The target is the siderophore-interacting protein of Enterobacteriaceae.

Target sequence: MVPEDYAYQLYVCDESGMPALRRRLETLSKLAVKPQVSALVSVRDNACQDYLAHLDGFNIEWLAHDEQAVDARLAQMQIPADDYFIWITGEGKVVKNLSRRFEAEQYDPQRVRAAAYWHAK

Starting minibinder sequence: MIFIYEIERTERDVERDGRTYDVWHATVEVGDRREEITARVDVETDELEILSGPTDDPRLVEDLIDAIDYAYLIARRRYLN

Predicted structure:
Amino acid sequence: MVPEDYAYQLYVCDESGMPALRRRLETLSKLAVKPQVSALVSVRDNACQDYLAHLDGFNIEWLAHDEQAVDARLAQMQIPADDYFIWITGEGKVVKNLSRRFEAEQYDPQRVRAAAYWHAK
Amino acid sequence: MIFIYEIERTERDVERDGRTYDVWHATVEVGDRREEITARVDVETDELEILSGPTDDPRLVEDLIDAIDYAYLIARRRYLN
């Protein structure tokens, strides 16, 4: 299970990963000391933002439904060298590509979780 | 890594013992193994129970719950119109 005490947590998902993200952030919101969270959510429809509107205190960034937009934002981020957790959900090819990216950048595989919830043809 | 290839509600609003359930079937890949899973969801409590398939990996169960939640989210949007 994902450890709740990592000081920095990065979530990357598309629309299909939003229920998982919401469930996780609701759990984190109950902690006395909340981790620093960045969530990159790649969606086609701005109405999706209402689904997470009740979650305060987290950095939720809404990106275009475009793999290049996600890649560009990740290239700008400063992920701490230690005490981090990364969770990737979404479409199968995108999840595989992001997993390979973090592996190539030598992130600890025990701190990177990935799951695909659907597959485009 | 866990891949959910197909997820489908195979039965809807099944009544049993005063409770109402939906039945879901999923085709998943865990490592290099393909697995078939049948689960039911209590439509009032959102509790999920695996009826058949591998249940010894809690990460798989969690991912199934999340994927089914997305399927319900899409369905609810259609009913709001």
């Amino acid at each position: 299970m994902v450890p709740e005490d990592y000081a920095y947590q990065l979530y990357v998902c598309d629309e299909s990963g939003m229920p998982a993200l919401r469930r996780r952030l609701e759990t984190l919101s109950k902690l006395a000391v909340k981790p620093q969270v960045s969530a990159l959510v790649s969606v086609r429809d701005n109405a999706c933002q209402d689904y997470l509107a009740h979650l305060d205190g987290f950095n939720i960034e809404w990106l275009a439904h475009d793999e290049q937009a996600v890649d560009a934002r990740l290239a700008q981020m400063q992920i701490p060298a230690d005490d981090y957790f990364i969770w990737i959900t979404g479409e199968g090819k995108v999840v595989k590509n992001l997993s390979r990216r973090f592996e190539a950048e030598q992130y600890d595989p025990q701190r990177v979780r990935a799951a695909a919830y659907w597959h485009a043809k | 890594m866990i891949f959910i290839y197909e997820i489908e509600r195979t039965e809807r609003d099944v009544e049993r013992d005063g409770r109402t359930y939906d039945v879901w079937h999923a085709t998943v890949e865990v490592g290099d193994r393909r697995e078939e899973i049948t689960a039911r969801v209590d439509v009032e409590t959102d509790e999920l129970e695996i009826l058949s398939g591998p249940t010894d990996d809690p990460r798989l169960v969690e991912d199934l719950i999340d994927a089914i939640d997305y399927a319900y989210l899409i369905a609810r949007r259609r009913y709001l119109n």

All structures here are computed rather than measured, and every verdict on binding is a prediction drawn from scoring a modeled interface.

The starting design is the first template, and the mutation D63G, in its helix, reduces predicted binding. Binder D63 forms a salt bridge with target R113 and both hydrogen-bonds to and rests against target Y117. With glycine, the binder cannot be placed reliably. The likely cause is the loss of these interactions, although glycine may also loosen the helix.

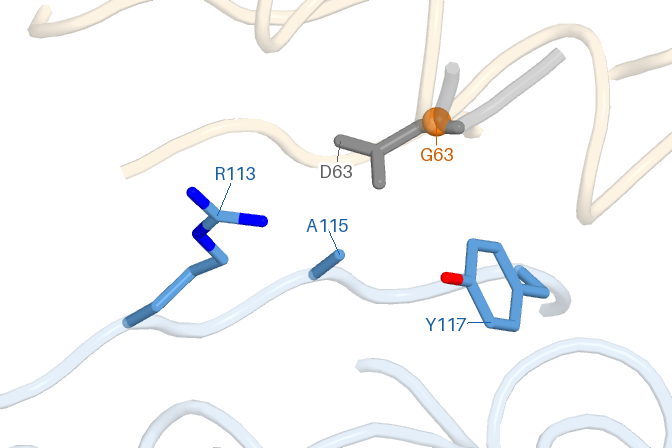
Binder mutation D63G, with the old side chain in gray, the new residue in orange and target R113, A115 and Y117 in blue. In every panel, a dashed line is a polar contact in that particular model; some don't hold up in repeat predictions, and the text doesn't count them.

A candidate combining Y70R and R77F is strongly disfavored by the calculation. In the template helix, Y70 lies across target E15, S16 and P19, while R77 pairs with target E15. The mutations remove an aromatic surface at one position and a complementary charge at the other, and no dependable binding mode emerges. Their separate costs cannot be read from this candidate.

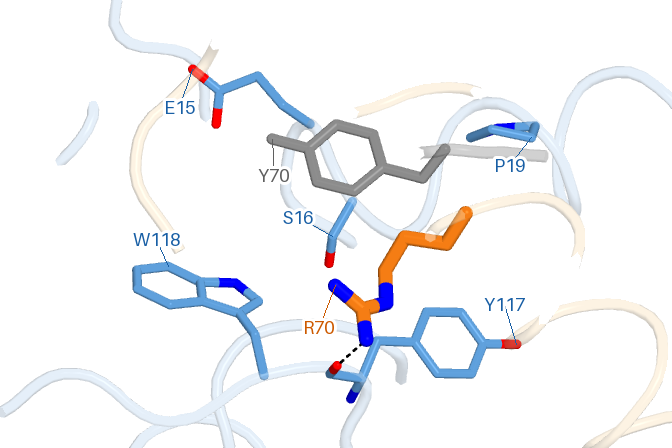
Binder mutation Y70R, with target E15, S16, P19, Y117 and W118.

With R59W, predicted binding is essentially unchanged. Binder R59, on the helix, leans against target R113; tryptophan keeps that contact and also reaches target M1 and V2. The additional contact brings no evident benefit, and the template retains arginine.

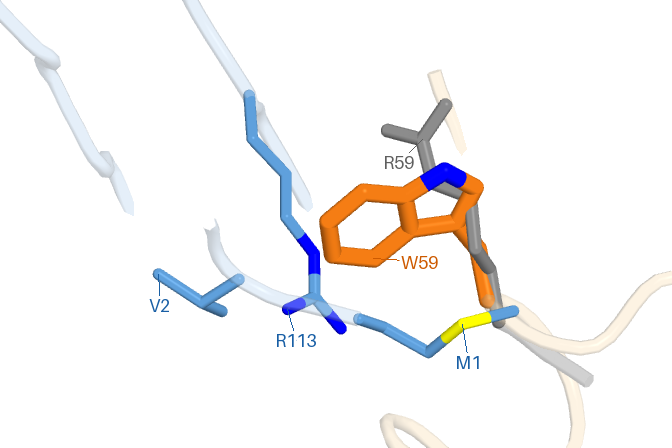
Binder mutation R59W beside target M1, V2 and R113.

The mutation F3W, in the binder's first strand, is neither superior nor inferior by the score. Both aromatic side chains touch target G92, K96, A116 and H119. The larger ring finds no new partner, which may be why it adds nothing, and it is not adopted.

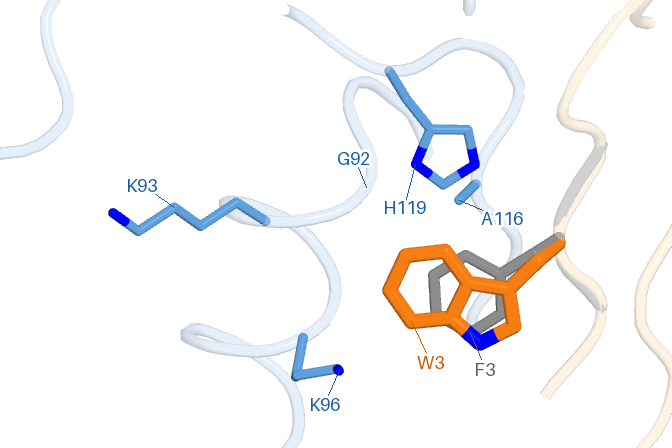
Binder mutation F3W among target G92, K93, K96, A116 and H119.

Reversing a charge on the helix with R77E leaves predicted affinity about where it was. The salt bridge to target E15 disappears, the glutamate finds no lasting partner, and binder M1 loses its contact with target K96. This salt bridge thus appears to contribute little, which suggests, without proving, that Y70R was the more damaging half of the earlier pair. The template stays as it is.

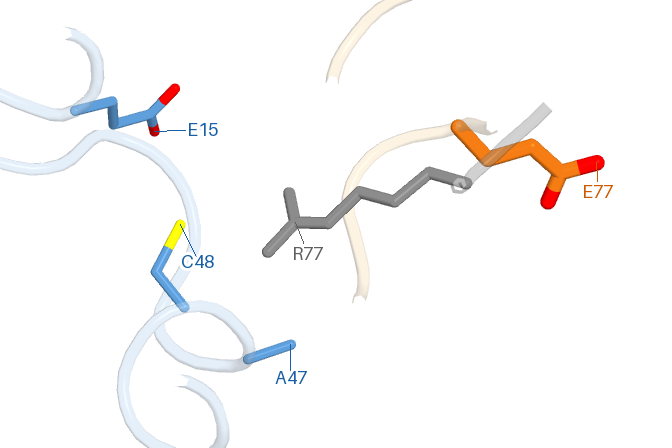
Binder mutation R77E, with target E15, A47 and C48.

With A67V, predicted affinity increases. Alanine at this helix position already touches target Y117, and valine keeps the same partner. Its two additional methyl groups plausibly fit more closely against the tyrosine ring, improving an existing nonpolar contact. This candidate becomes the template.

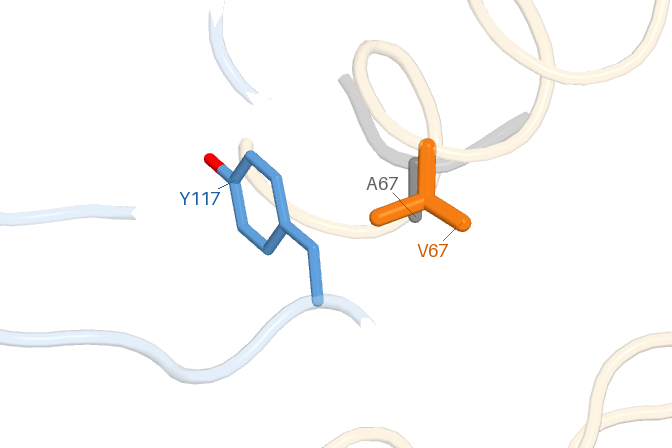
Binder mutation A67V next to target Y117.

On the new template, E62I is markedly inferior by the score. Binder E62 projects from the helix to form a salt bridge with target R113, whereas isoleucine only grazes target M1 and R113. Binder R59 also loses its contact with that arginine. A hydrocarbon side chain cannot balance a positive charge, and this ion pair seems to matter far more than the one made by binder R77.

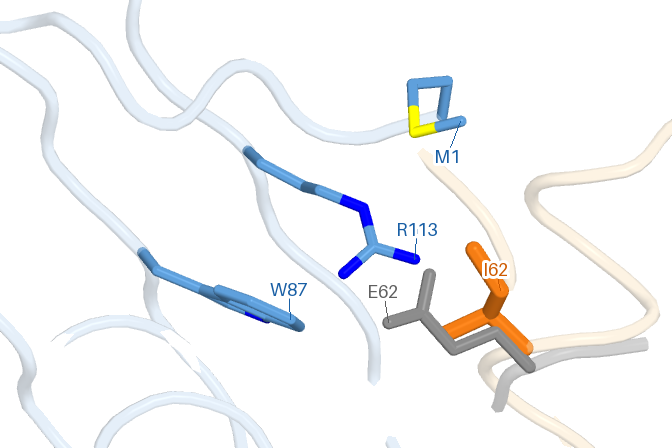
Binder mutation E62I near target M1, W87 and R113.

Introducing E62D and D63P together greatly reduces predicted binding. Both original residues pair with target R113, and D63 also engages target Y117; the mutant yields no trustworthy complex. Aspartate shortens the reach of one carboxylate, while proline removes the other and tends to disrupt a helix. Either mutation, or both, could be responsible.

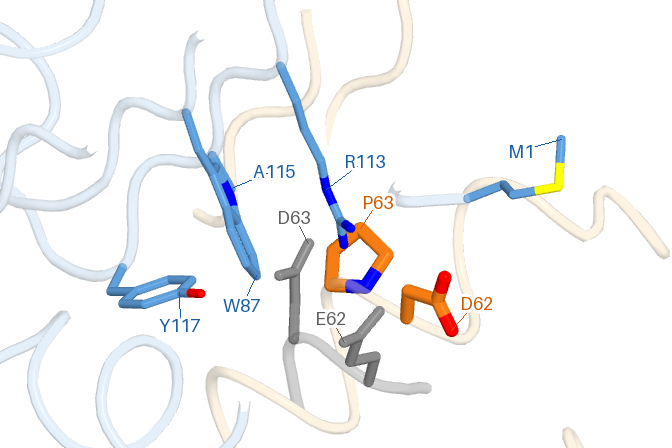
Binder mutations E62D and D63P, with target M1, W87, R113, A115 and Y117.

The calculation has no clear preference between the template and a candidate carrying I2V and R59Q. Binder position 2 hydrogen-bonds to target A116 backbone to backbone, which valine does just as isoleucine does. Glutamine at position 59 preserves the contact with target R113. Both positions appear tolerant, and neither mutation is carried forward.

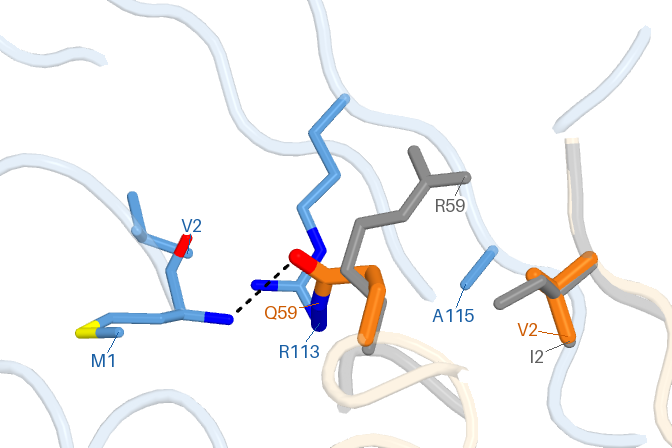
Binder mutations I2V and R59Q, with target M1, V2, R113 and A115.

Predicted affinity decreases with I4V, in the same strand as position 2. Valine retains both the backbone hydrogen bond to target A116 and the contact with target Y117, and binder I2 gains a contact with target A115. The contacts therefore do not explain the decline, though the shorter side chain may cover the tyrosine less fully.

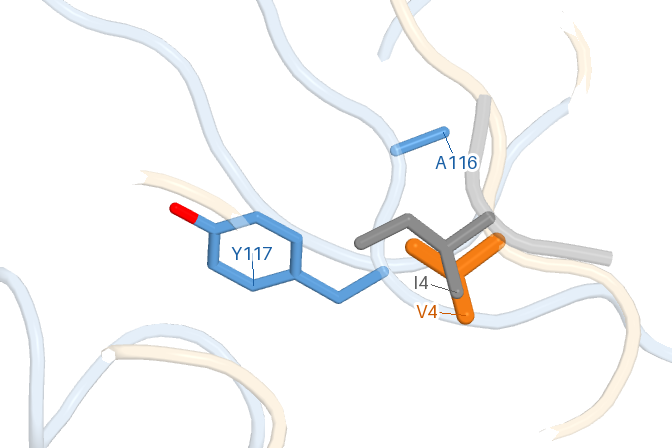
Binder mutation I4V beside target A116 and Y117.

The helix mutations D66L and Y70H are together far inferior by the score. In the template, D66 forms a salt bridge with target R23 and sits against target A20 and Y117, while Y70 covers target E15, S16 and P19. The candidate's placement on the target is uncertain. Losing the charge, exchanging tyrosine for a smaller, more polar ring, or both may account for this.

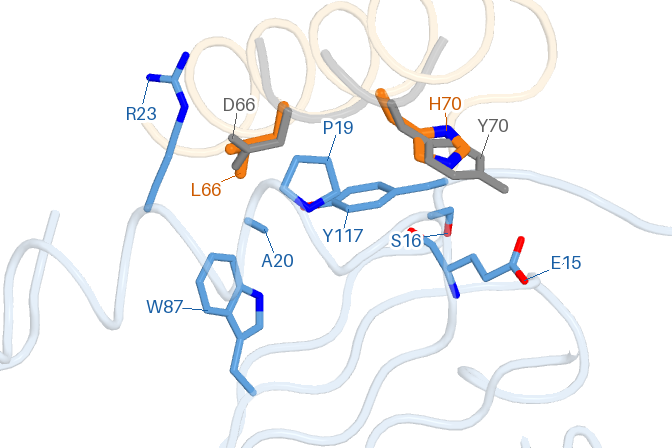
Binder mutations D66L and Y70H, with target E15, S16, P19, A20, R23 and Y117.

Pairing Y5S in the strand with D63L in the helix sharply reduces predicted binding. Serine removes the ring that meets target H119, and leucine removes the carboxylate directed at target R113 and Y117. No convincing bound arrangement results. The behavior of D63G casts suspicion on position 63, but this candidate cannot separate the two effects.

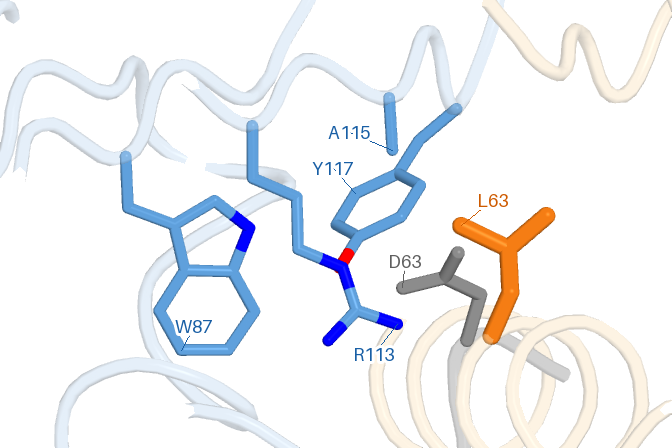
Binder mutation D63L, with target W87, R113, A115 and Y117.

A candidate with I4T and D66F is about level with the template by the score. Phenylalanine gives up the salt bridge to target R23 but lies against that residue, keeps target A20 and Y117, and adds target W87. Threonine touches target A116 and H119, but position 4 loses its backbone bond and its contact with target Y117.

The rest of the strand rearranges as well. Binder I2 trades its backbone bond to target A116 for contacts with target K96 and A114, binder F3 gains a backbone bond to target A114, and binder M1 leaves target V95 and A114. A gain at one site may offset a loss at the other, but neither mutation is isolated, and neither is kept.

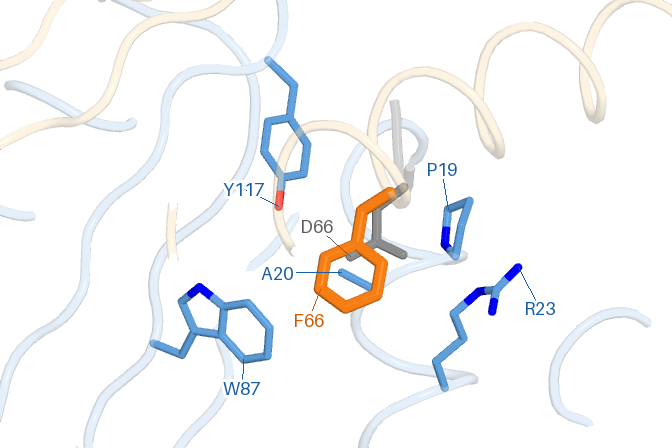
Binder mutation D66F among target P19, A20, R23, W87 and Y117.

At the binder's N-terminus, M1I makes no appreciable difference to predicted binding. Methionine touches target V95 and A114, whereas isoleucine touches target K96 and A114, and binder I2 gains a backbone hydrogen bond to target A114. This looks like an exchange of comparable interactions, and methionine stays.

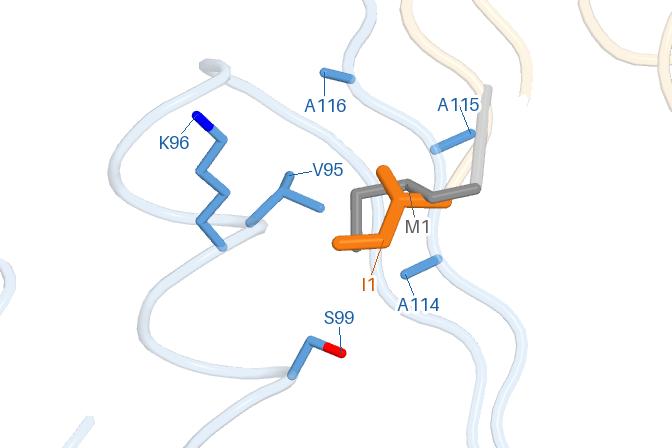
Binder mutation M1I, with target V95, K96 and A114 and their neighbors.

Made alone, D63L is heavily disfavored by the calculation. Leucine is close to aspartate in shape but can neither pair with target R113 nor hydrogen-bond to target Y117 through its side chain, and the modeled complex is again unreliable. This mutation is thus sufficient for a large loss without Y5S, whose own effect remains unknown.

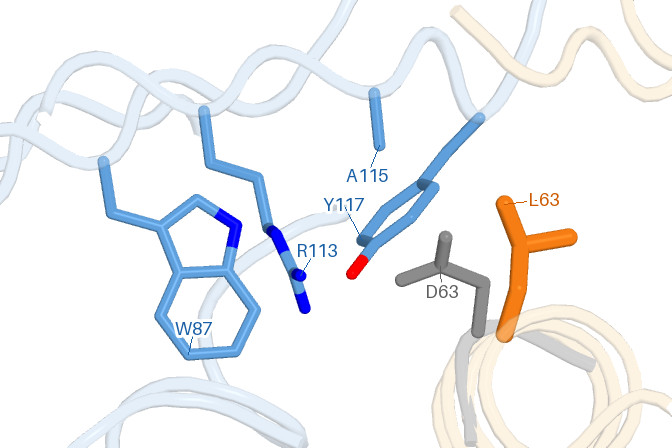
The single binder mutation D63L near target W87, R113, A115 and Y117.

With D63M, predicted affinity decreases steeply. Methionine is more flexible than leucine, yet it too leaves the binder without a well-defined position. Since glycine and both nonpolar chains fall short of aspartate, the simplest inference is that target R113 and Y117 call for the carboxylate itself.

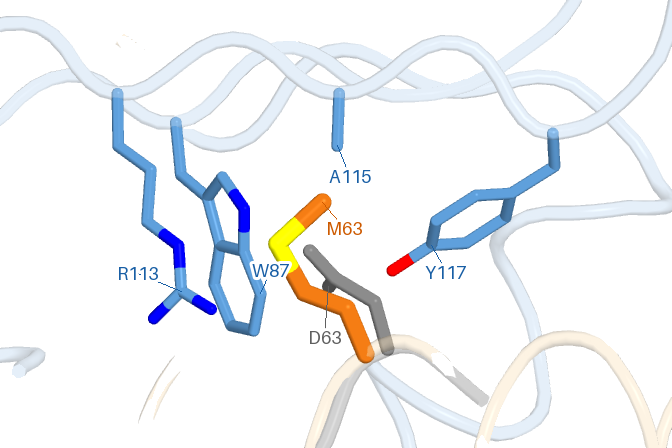
Binder mutation D63M near target W87, R113, A115 and Y117.

The strand mutation F3E greatly improves predicted binding. In the template, F3 rests against target K96 and A116. Glutamate turns the lysine contact into a salt bridge, keeps target A116 and also touches target H119; elsewhere, binder Y70 gains a hydrogen bond to target E15. Given that tryptophan made no difference here, charge complementarity seems to be worth more than aromatic bulk. F3E joins A67V in the template.

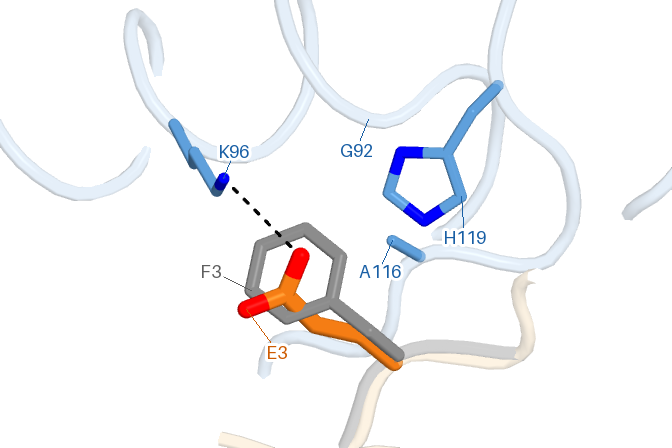
Binder mutation F3E among target G92, K96, A116 and H119.

Adding D69A and A71Q to the helix is favored by the calculation, and both are kept. Binder position 69 touches target P19 before and after, while position 71 has no persistent target contact in either form. Binder D69 pairs with target R23 in the starting design but no longer does so in this template, so alanine forfeits no salt bridge. The contacts do not explain the gain. Alanine's greater helix propensity is one possibility, but neither mutation can be credited alone.

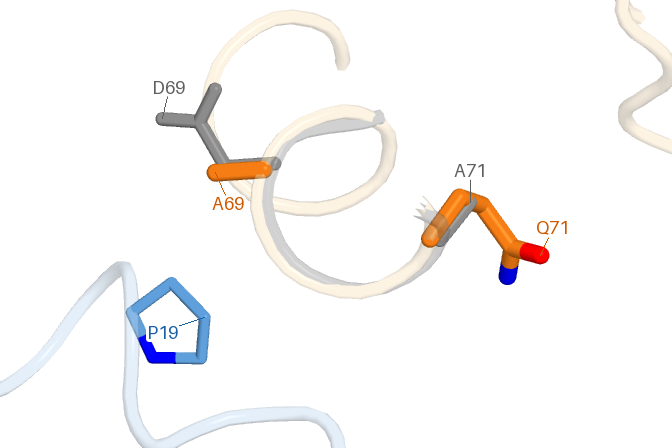
Binder mutations D69A and A71Q, with target P19.

The best design overall therefore carries F3E, A67V, D69A and A71Q. It is far superior to the starting design by the score, and its interface is predicted with confidence.

Final sequence: MIEIYEIERTERDVERDGRTYDVWHATVEVGDRREEITARVDVETDELEILSGPTDDPRLVEDLIDVIAYQYLIARRRYLN

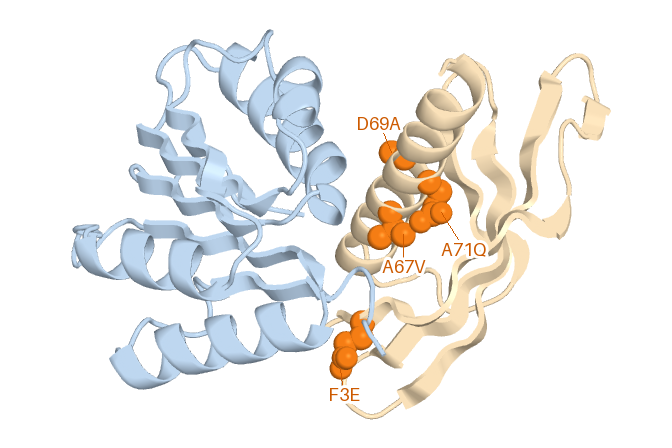
The whole final complex, with the target in pale blue, the binder in pale orange and the side chains changed by F3E, A67V, D69A and A71Q as orange spheres.

Taken together, the predictions favor a binder that pairs a strand with the target's backbone at A116 and sets acidic side chains against the target's basic residues. The clearest preferences are for binder E62 and D63 at target R113, with D63 also hydrogen-bonded to target Y117, and for binder E3 at target K96. Around target Y117, they favor well-sized nonpolar side chains: valine over alanine at binder position 67, and isoleucine over valine at position 4. Binder Y70, lying over target E15, S16 and P19, is probably worth preserving, although it is changed only in double mutants, and binder A69 and Q71 are favored as a pair.

Binder positions 1, 2, 59 and 77 tolerate the substitutions tried, and position 66 accepts phenylalanine, at least alongside I4T. Extra aromatic bulk at binder positions 3 and 59 brings no predicted gain. Above all, the predictions argue against replacing either carboxylate at binder positions 62 and 63 with a nonpolar side chain, or placing a helix-disrupting residue at position 63.